# Fitting a nanobody to a putative pre-16S rRNA nuclease

How can a binder cover exposed hydrocarbon while satisfying the charged and polar groups beside it? That is the problem posed by this site on a bacterial putative pre-16S rRNA nuclease, where leucine, isoleucine and valine lie close to acidic side chains and backbone able to form hydrogen bonds.

Target sequence: MRLMGLDVGDKRIGVALSDEGAIIATPKETLERRGNRKDIAHLLELARIEDVAEILVGMPLSLDGSEGPQAKKIGRFIEALREATELTVTTWDERFTTVGAERALLEADMSRAKRKQTIDKVAAALILQGYLDSRST

Starting nanobody (VHH): QVQLQESGGGLVQAGGSLRLSCAASGSTSSISSMGWYRQAPGKQRELVAVIRNGRTYYADSVKGRFTISRDNAKNTVYLQMDSLRPEDTAVYYCNAQSLLLPFIQYWGQGTQVTVSS

The two are predicted to dock like this:
């Protein structure tokens, strides 16, 4: 069963896919935002093509567990996604991985243009991998 | 940096066996998963097998015939290939992934496997 991982930002959505055995996550693409409806249609078409069974969305909670403005925007995206598909949509708390720290280091180490396209899909892969690893015990 | 070196490829008759090895050297403590991909002439590179934290996945085309294993002490991954078929003919590439910063996939140079009918 293949999973899709999403890192939902204001301007872009990072997309990662797992293998069919749900062992490793690999960055797939970075989608430029065009509004929730169009973005969701694109993602669900990719999910159909790739035979995805579950969609994972990272939740960027503050270290104390509070929801900031970004987490609330992602919540609205998730509501729209769940209404548009019967696929399982799971949220994953990014505090349980090193995604935030590693994302910051990636931003520091990369050129500006390459950074935009690479960081979001790599972050999606890190989020998805954390979830895949949490299930395997 | 991580360097990957494949070995064990060659020419074998259909029904035969080969064992590929891939030794990782350099900064290997960051490697979280290892796997094998293959690319036949005129085709895209495809995943053959992957291992991470003792869990394995195999492409349907090799399931039951190929076995991936990893020796963490030697930083080496193996692919035991049994019941080989002409359609298994390809260049086989070792892959290693780190999902720590920086996120990097490492690739070997490839080893040719040729299965004659």
């Amino acid at each position: 069963m293949r999973l899709m991982g999403l890192d939902v930002g204001d301007k872009r959505i990072g997309v990662a896919l797992s293998d069919e055995g749900a062992i490793i996550a690999t960055p797939k693409e970075t989608l430029e935002r065009r509004g929730n409806r169009k973005d969701i249609a694109h993602l669900l078409e990719l999910a159909r093509i790739e035979d995805v069974a579950e969609i994972l969305v990272g939740m960027p909670l503050s270290l104390d567990g509070s929801e900031g403005p970004q987490a609330k925007k992602i919540g609205r995206f998730i509501e729209a996604l769940r209404e548009a598909t019967e696929l399982t949509v799971t949220t994953w708390d990014e505090r349980f991985t090193t995604v935030g720290a590693e994302r910051a280091l990636l931003e520091a180490d990369m050129s500006r243009a390459k950074r935009k396209q690479t960081i979001d899909k790599v972050a999606a892969a890190l989020i998805l991998q954390g979830y895949l690893d949490s299930r395997s015990t | 940096q991580v360097q990957l070196q494949e070995s064990g490829g060659g020419l074998v008759q259909a029904g035969g066996s080969l064992r590929l090895s891939c030794a990782a050297s350099g900064s290997t403590s960051s490697i979280s998963s290892m796997g094998w991909y293959r690319q036949a002439p005129g085709k895209q590179r495809e995943l053959v097998a992957v291992i991470r934290n003792g869990r394995t996945y195999y492409a349907d085309s090799v399931k039951g015939r190929f076995t991936i294993s990893r020796d963490n002490a030697k930083n080496t991954v193996y692919l035991q290939m049994d019941s080989l078929r002409p359609e298994d003919t390809a260049v086989y590439y070792c892959n290693a992934q780190s999902l720590l910063l920086p996120f990097i996939q490492y690739w070997g140079q490839g080893t040719q496997v040729t299965v004659s009918s």

All structures and outcomes here are computed, and no experiment supports them. Numbering runs sequentially along each chain and follows no antibody scheme.

In the starting model, the binder's CDR2 places V50 and R52 against target I23 and I24, and R52 also reaches target Q129 and forms a salt bridge with D133. Binder R55 meets target A22, I23 and S136, while binder Y57 meets target E20 and G21. From CDR3, L99 touches target L126, L101 touches target L106, and F103 touches target P27 and V122.

Each mutant is compared with the parent, the best design so far. All swaps are in the binder, and target residues are marked as such.

## R55Y and L101R

Problem: How does the binder fare when R55Y removes a charge from CDR2 and L101R adds one to CDR3?

Solution: It is predicted to bind far worse, and no reliable pose emerges. The parent's R55 hydrogen-bonds to the backbone of target A22, and L101 rests on target L106. Losing that bond or bringing charge up to a leucine could each be costly.

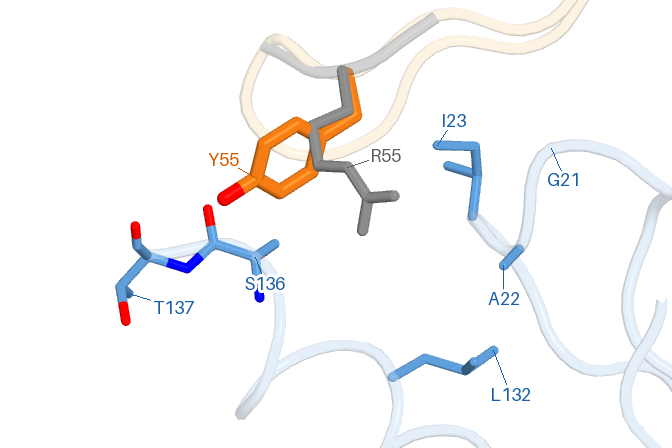
R55Y, laid onto the parent's pose near target A22, I23 and S136, with the old side chain gray, the new one orange and target residues blue. Throughout, dashed lines are the polar contacts of just the one model drawn; the text goes by what most predictions agree on, which may be fewer bonds.

## P102M

Problem: What follows when P102M puts a flexible side chain in place of a CDR3 proline?

Solution: The swap is computed to be favorable and is carried forward. Proline makes no lasting contact, whereas methionine reaches target T118 and V122, plausibly burying more helical surface. Binder Q97 also gains a hydrogen bond to the backbone of target A25, although R52 leaves target I23.

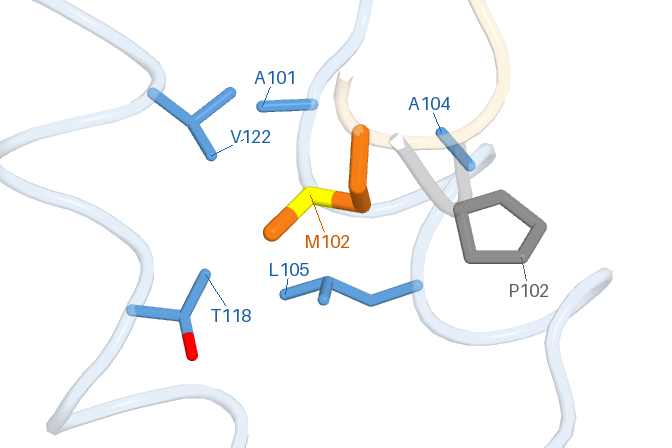
P102M, with the old binder laid onto the new pose, near target A101, A104, L105, T118 and V122.

## R55N and L101I

Problem: R55N shortens a CDR2 side chain, and L101I moves a branch point in CDR3. What is the net effect?

Solution: The mutant scores far below the parent. N55 hydrogen-bonds to target S136 but gives up arginine's contact with target I23 and its bond to the backbone of target L132. I101 gains target L106 and D109, while L99 loses target L126. The new contacts apparently cannot repay the losses.

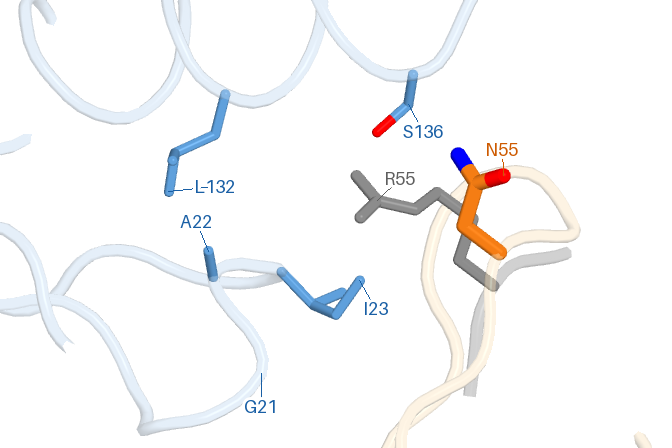
R55N beside target I23, L132 and S136.

## Y57K and F103P

Problem: What comes of replacing two aromatics, with Y57K in CDR2 and F103P in CDR3?

Solution: The calculation strongly disfavors the pair and finds no dependable pose. In the parent, Y57 covers target E20 and G21, and F103 sits among target A25, P27, V122, A125 and L126. Proline probably cannot fill that nonpolar space, though the lysine may share the blame.

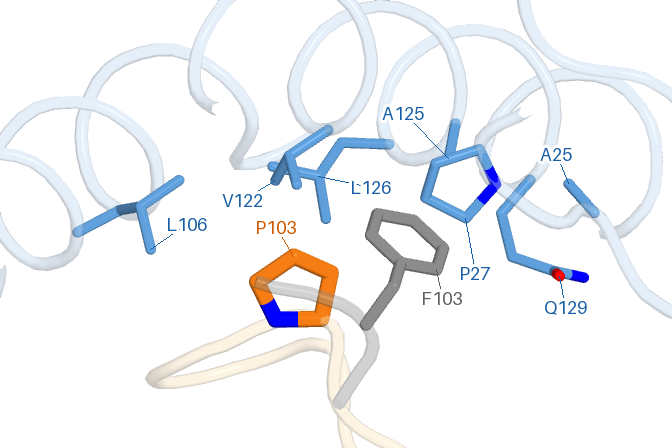
F103P among target A25, P27, V122, A125 and L126.

## L99F and L100F

Problem: How do two added rings in CDR3, L99F and L100F, affect the design?

Solution: This mutant is predicted to bind worse. F99 keeps target L126 but loses target Q129, position 100 still has no stable partner, and F103 loses target A25. The extra bulk seems to find no extra surface to cover.

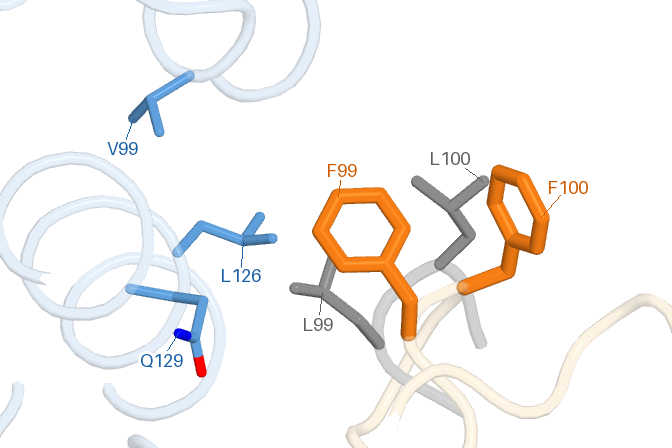
L99F and L100F near target V99, L126 and Q129.

## L99E and I104V

Problem: Within CDR3, L99E introduces an acid and I104V trims one carbon. Which way does the prediction move?

Solution: The pair is favored by the calculation, and both swaps join the parent. E99 only grazes target L126 and Q129, which leucine lies against, and position 104 has no persistent contact before or after. The contacts do not explain the gain, and neither swap can be credited alone.

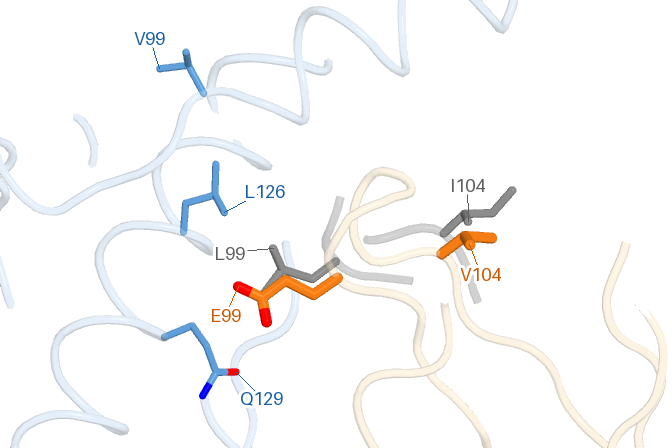
L99E and I104V with target V99, L126 and Q129.

## R55N and Y57K

Problem: What happens when CDR2 takes R55N and Y57K together?

Solution: The result is computed to be highly unfavorable. N55 loses all of arginine's contacts, including a salt bridge to target D133. K57 meets target I23 and S136, abandoning tyrosine's hold on target E20 and G21. Elsewhere, binder L47 and Q105 gain contacts while S33 and R52 lose target I24, which suggests a shifted pose.

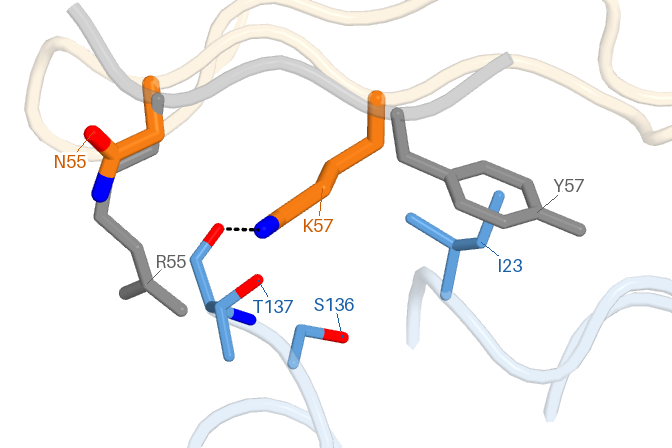
Y57K and R55N, with the old binder laid onto the new pose, near target I23, S136 and T137.

## L100F

Problem: What does the CDR3 swap L100F do alone?

Solution: It scores about level with the parent and is not kept. Leucine skims target A104, whereas phenylalanine lies against target E102, and binder L47 picks up target D19. Added contact need not improve a prediction. The result hints that L99F causes the earlier double mutant's decline, although the parents differ.

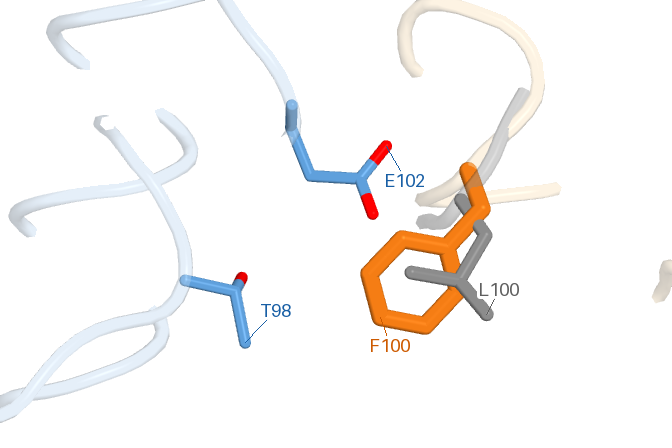
L100F beside target T98 and E102.

## E99I and F103L

Problem: How does CDR3 respond to two aliphatic replacements, E99I and F103L?

Solution: Predicted binding is far worse. Of the cluster surrounding phenylalanine, L103 retains only target A125, and I99 finds no regular partner. Binder S33 also loses target I24. An underfilled cluster is a likely cause, but this pair cannot establish it.

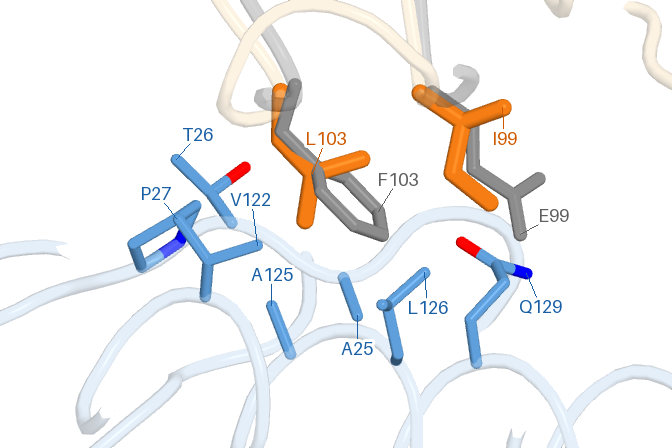
F103L and E99I near target P27, V122, A125, L126 and Q129.

## Y57L

Problem: Y57L exchanges a CDR2 phenol for a branched hydrocarbon. How does it compare?

Solution: The mutant falls far below the parent in the calculation. Tyrosine spans target E20, G21 and I23, whereas leucine touches target D19 and G21. Binder R55 gains a hydrogen bond to target S136, but Q97 loses its bond to target T26. A flat ring may lie better against a loop whose glycine leaves the backbone exposed.

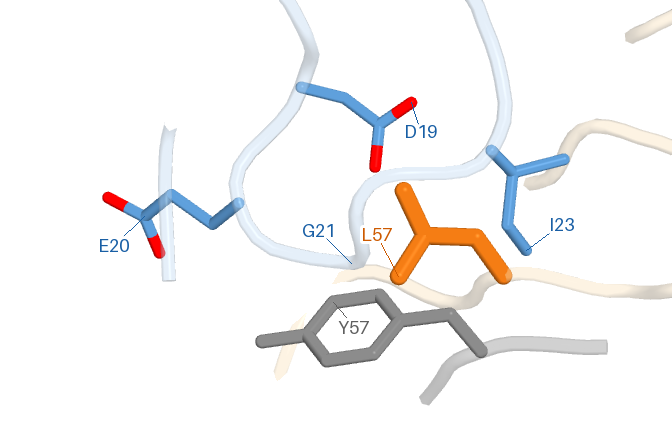
Y57L against target D19, E20, G21 and I23.

## L101S and F103L

Problem: What is the effect of shrinking two CDR3 side chains through L101S and F103L?

Solution: The pair is heavily disfavored by the calculation. S101 brushes target A104 just as leucine does, but L103 loses target A25, P27 and V122, making it the likelier cause. Binder E99 also comes near the like charge of target D133, and Q97 loses its bond to target T26.

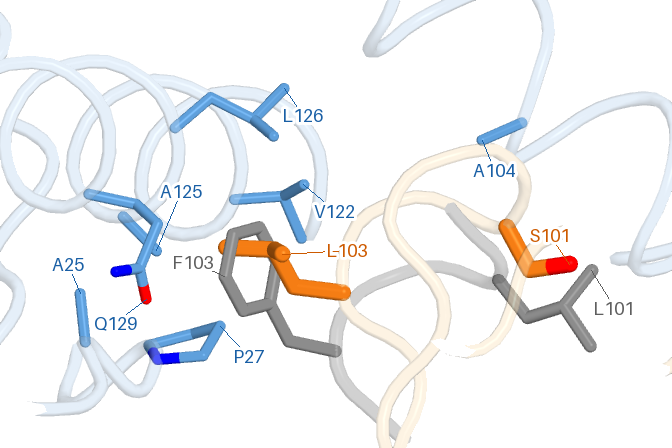
F103L and L101S with target A25, P27, A104, V122, A125 and L126.

## M102P

Problem: What happens if M102P restores the original CDR3 proline in the current parent?

Solution: The reversal is predicted to bind much worse. Methionine contacts target A101, A104, L105, T118 and V122, while proline scarcely reaches target L106 and V122. The bond from Q97 to target T26 also disappears. Swaps in both directions suggest that this helical surface rewards nonpolar reach, perhaps helped by a freer backbone.

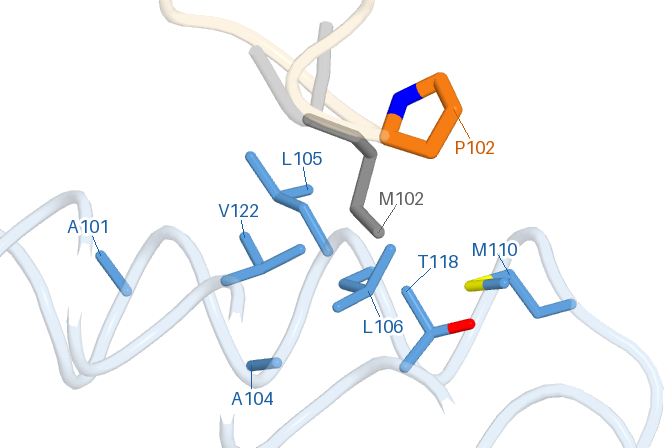
M102P among target A101, A104, L105, L106, T118 and V122.

## S33R and L101P

Problem: How does the design fare with S33R in CDR1 and L101P in CDR3?

Solution: It scores far below the parent, with no convincing placement on the target. The small S33 sits against target I24, where arginine may not fit. L101 makes only glancing contact with target A104, but proline could distort the loop carrying M102 and F103. Either explanation remains possible.

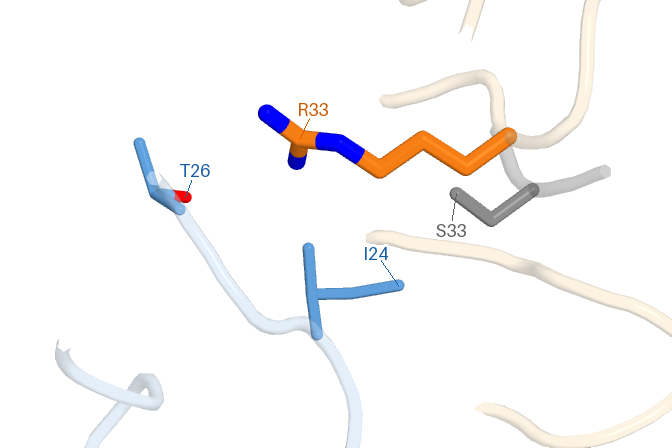
S33R beside target I24 and T26.

## Y57Q

Problem: What does Y57Q, an amide in place of the CDR2 ring, do?

Solution: The swap is computed to be unfavorable, though less severely than Y57L. Glutamine keeps target G21 and I23 but loses target E20, and binder S33 loses target I24. Neither the polar nor the aliphatic substitute matches tyrosine, which suggests that its broad shape matters.

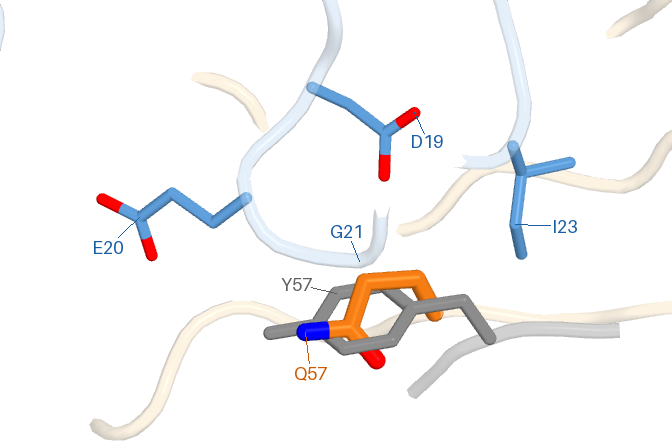
Y57Q against target D19, E20, G21 and I23.

## Y58S and L101K

Problem: Y58S removes a ring from CDR2, and L101K adds a charge to CDR3. What results?

Solution: The mutant is predicted to bind better and becomes the parent. Position 58 has no sustained target contact in either form, and K101 gives up leucine's faint touch on target A104. Lysine generally tolerates water better than leucine, but the contacts neither explain the gain nor assign it to one swap.

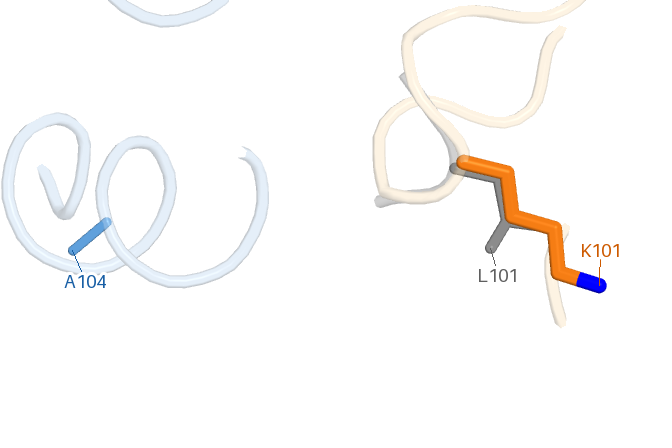
L101K near target A104.

## R52N and F103V

Problem: How do R52N in CDR2 and F103V in CDR3 change the picture?

Solution: Together they are strongly disfavored by the calculation, and the pose becomes uncertain. The parent's R52 touches target I24 and Q129 and pairs with target D133, while F103 contacts target P27, V122, A125 and L126. Asparagine cannot form the salt bridge and valine lacks the ring's reach, so both may contribute.

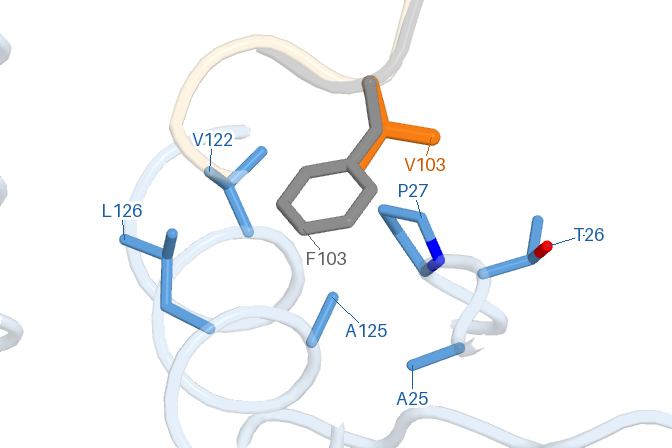
F103V, laid onto the parent's pose, among target P27, V122, A125 and L126.

## F103L

Problem: What does F103L do with the rest of CDR3 unchanged?

Solution: The single swap scores far below the parent. Leucine keeps target L126 but loses target P27, V122 and A125. The damage spreads, as Q97 loses target T26, E99 loses target L126 and M102 loses target T118. Binder D60 also nears the like charge of target E20. The ring appears both to fill the cluster and to position its neighbors.

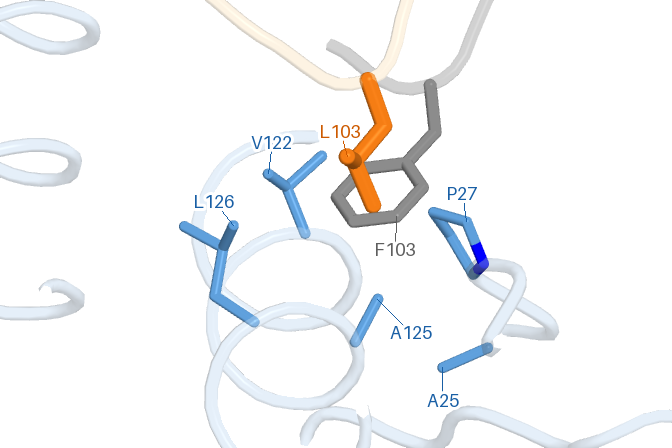
F103L among target A25, P27, V122, A125 and L126.

## R52G and R55L

Problem: What follows when R52G and R55L replace both CDR2 arginines with neutral residues?

Solution: The mutant is predicted to bind far worse and yields no trustworthy pose. Both arginines form salt bridges with target D133 in the parent, with R52 also against target I24 and R55 against target I23. Leucine offers hydrocarbon without charge and glycine offers neither, which plausibly accounts for the loss.

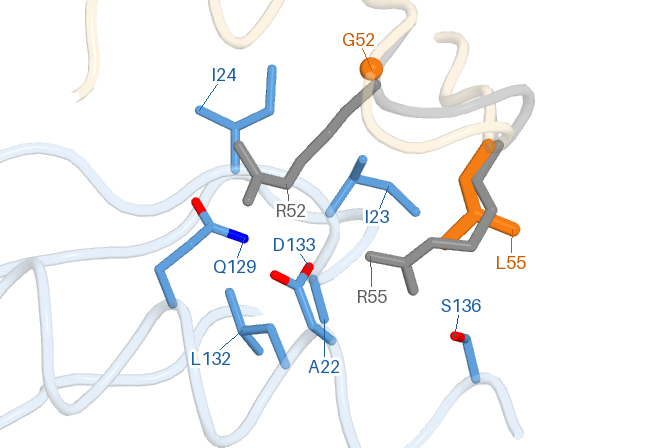
R55L and R52G, laid onto the parent's pose, near target I23, I24, Q129, D133 and S136.

## What this target wants from a binder

The best design carries Y58S, L99E, L101K, P102M and I104V. It is predicted to bind far better than the start, with a confidently modelled interface.

Final sequence: QVQLQESGGGLVQAGGSLRLSCAASGSTSSISSMGWYRQAPGKQRELVAVIRNGRTYSADSVKGRFTISRDNAKNTVYLQMDSLRPEDTAVYYCNAQSELKMFVQYWGQGTQVTVSS

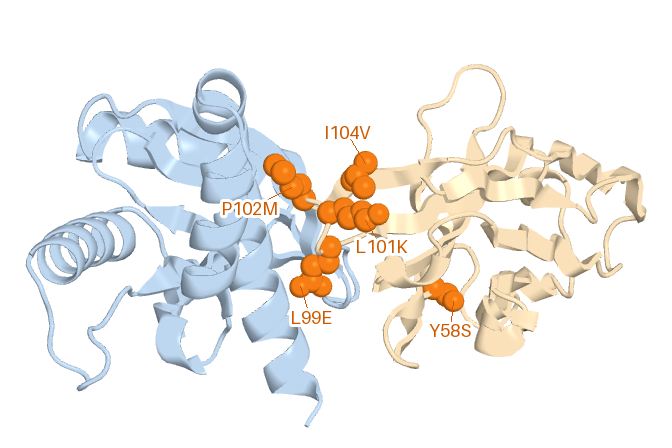
The whole final complex, with the target pale blue, the binder pale orange and side chains that differ from the start as orange spheres.

The predictions favor a hydrophobic pair in CDR3: a long, flexible methionine at 102, which ends up against target L106, M110, T118 and V122, and an aromatic phenylalanine at 103, against target P27, V122, A125 and L126. In CDR2 they favor tyrosine at 57, over target E20 and G21. Single swaps support all three preferences.

They also appear to favor arginines at 52 and 55, which cover target I24 and I23 while pairing with target D133, although these positions change only in double mutants. Binder S33 and V50 add contact with target I24. Binder Q97 hydrogen-bonds to target T26 and the backbone of target A25, and several strongly disfavored mutants lose the first of these bonds.

Polar or charged residues are accommodated at binder positions 58, 99 and 101, even with E99 near target E102, but their individual benefits are unresolved. The calculations argue against proline at 102, smaller side chains at 103, loss of the ring at 57 and removal of the CDR2 arginines, and they give no reward for aromatic bulk at 99 and 100.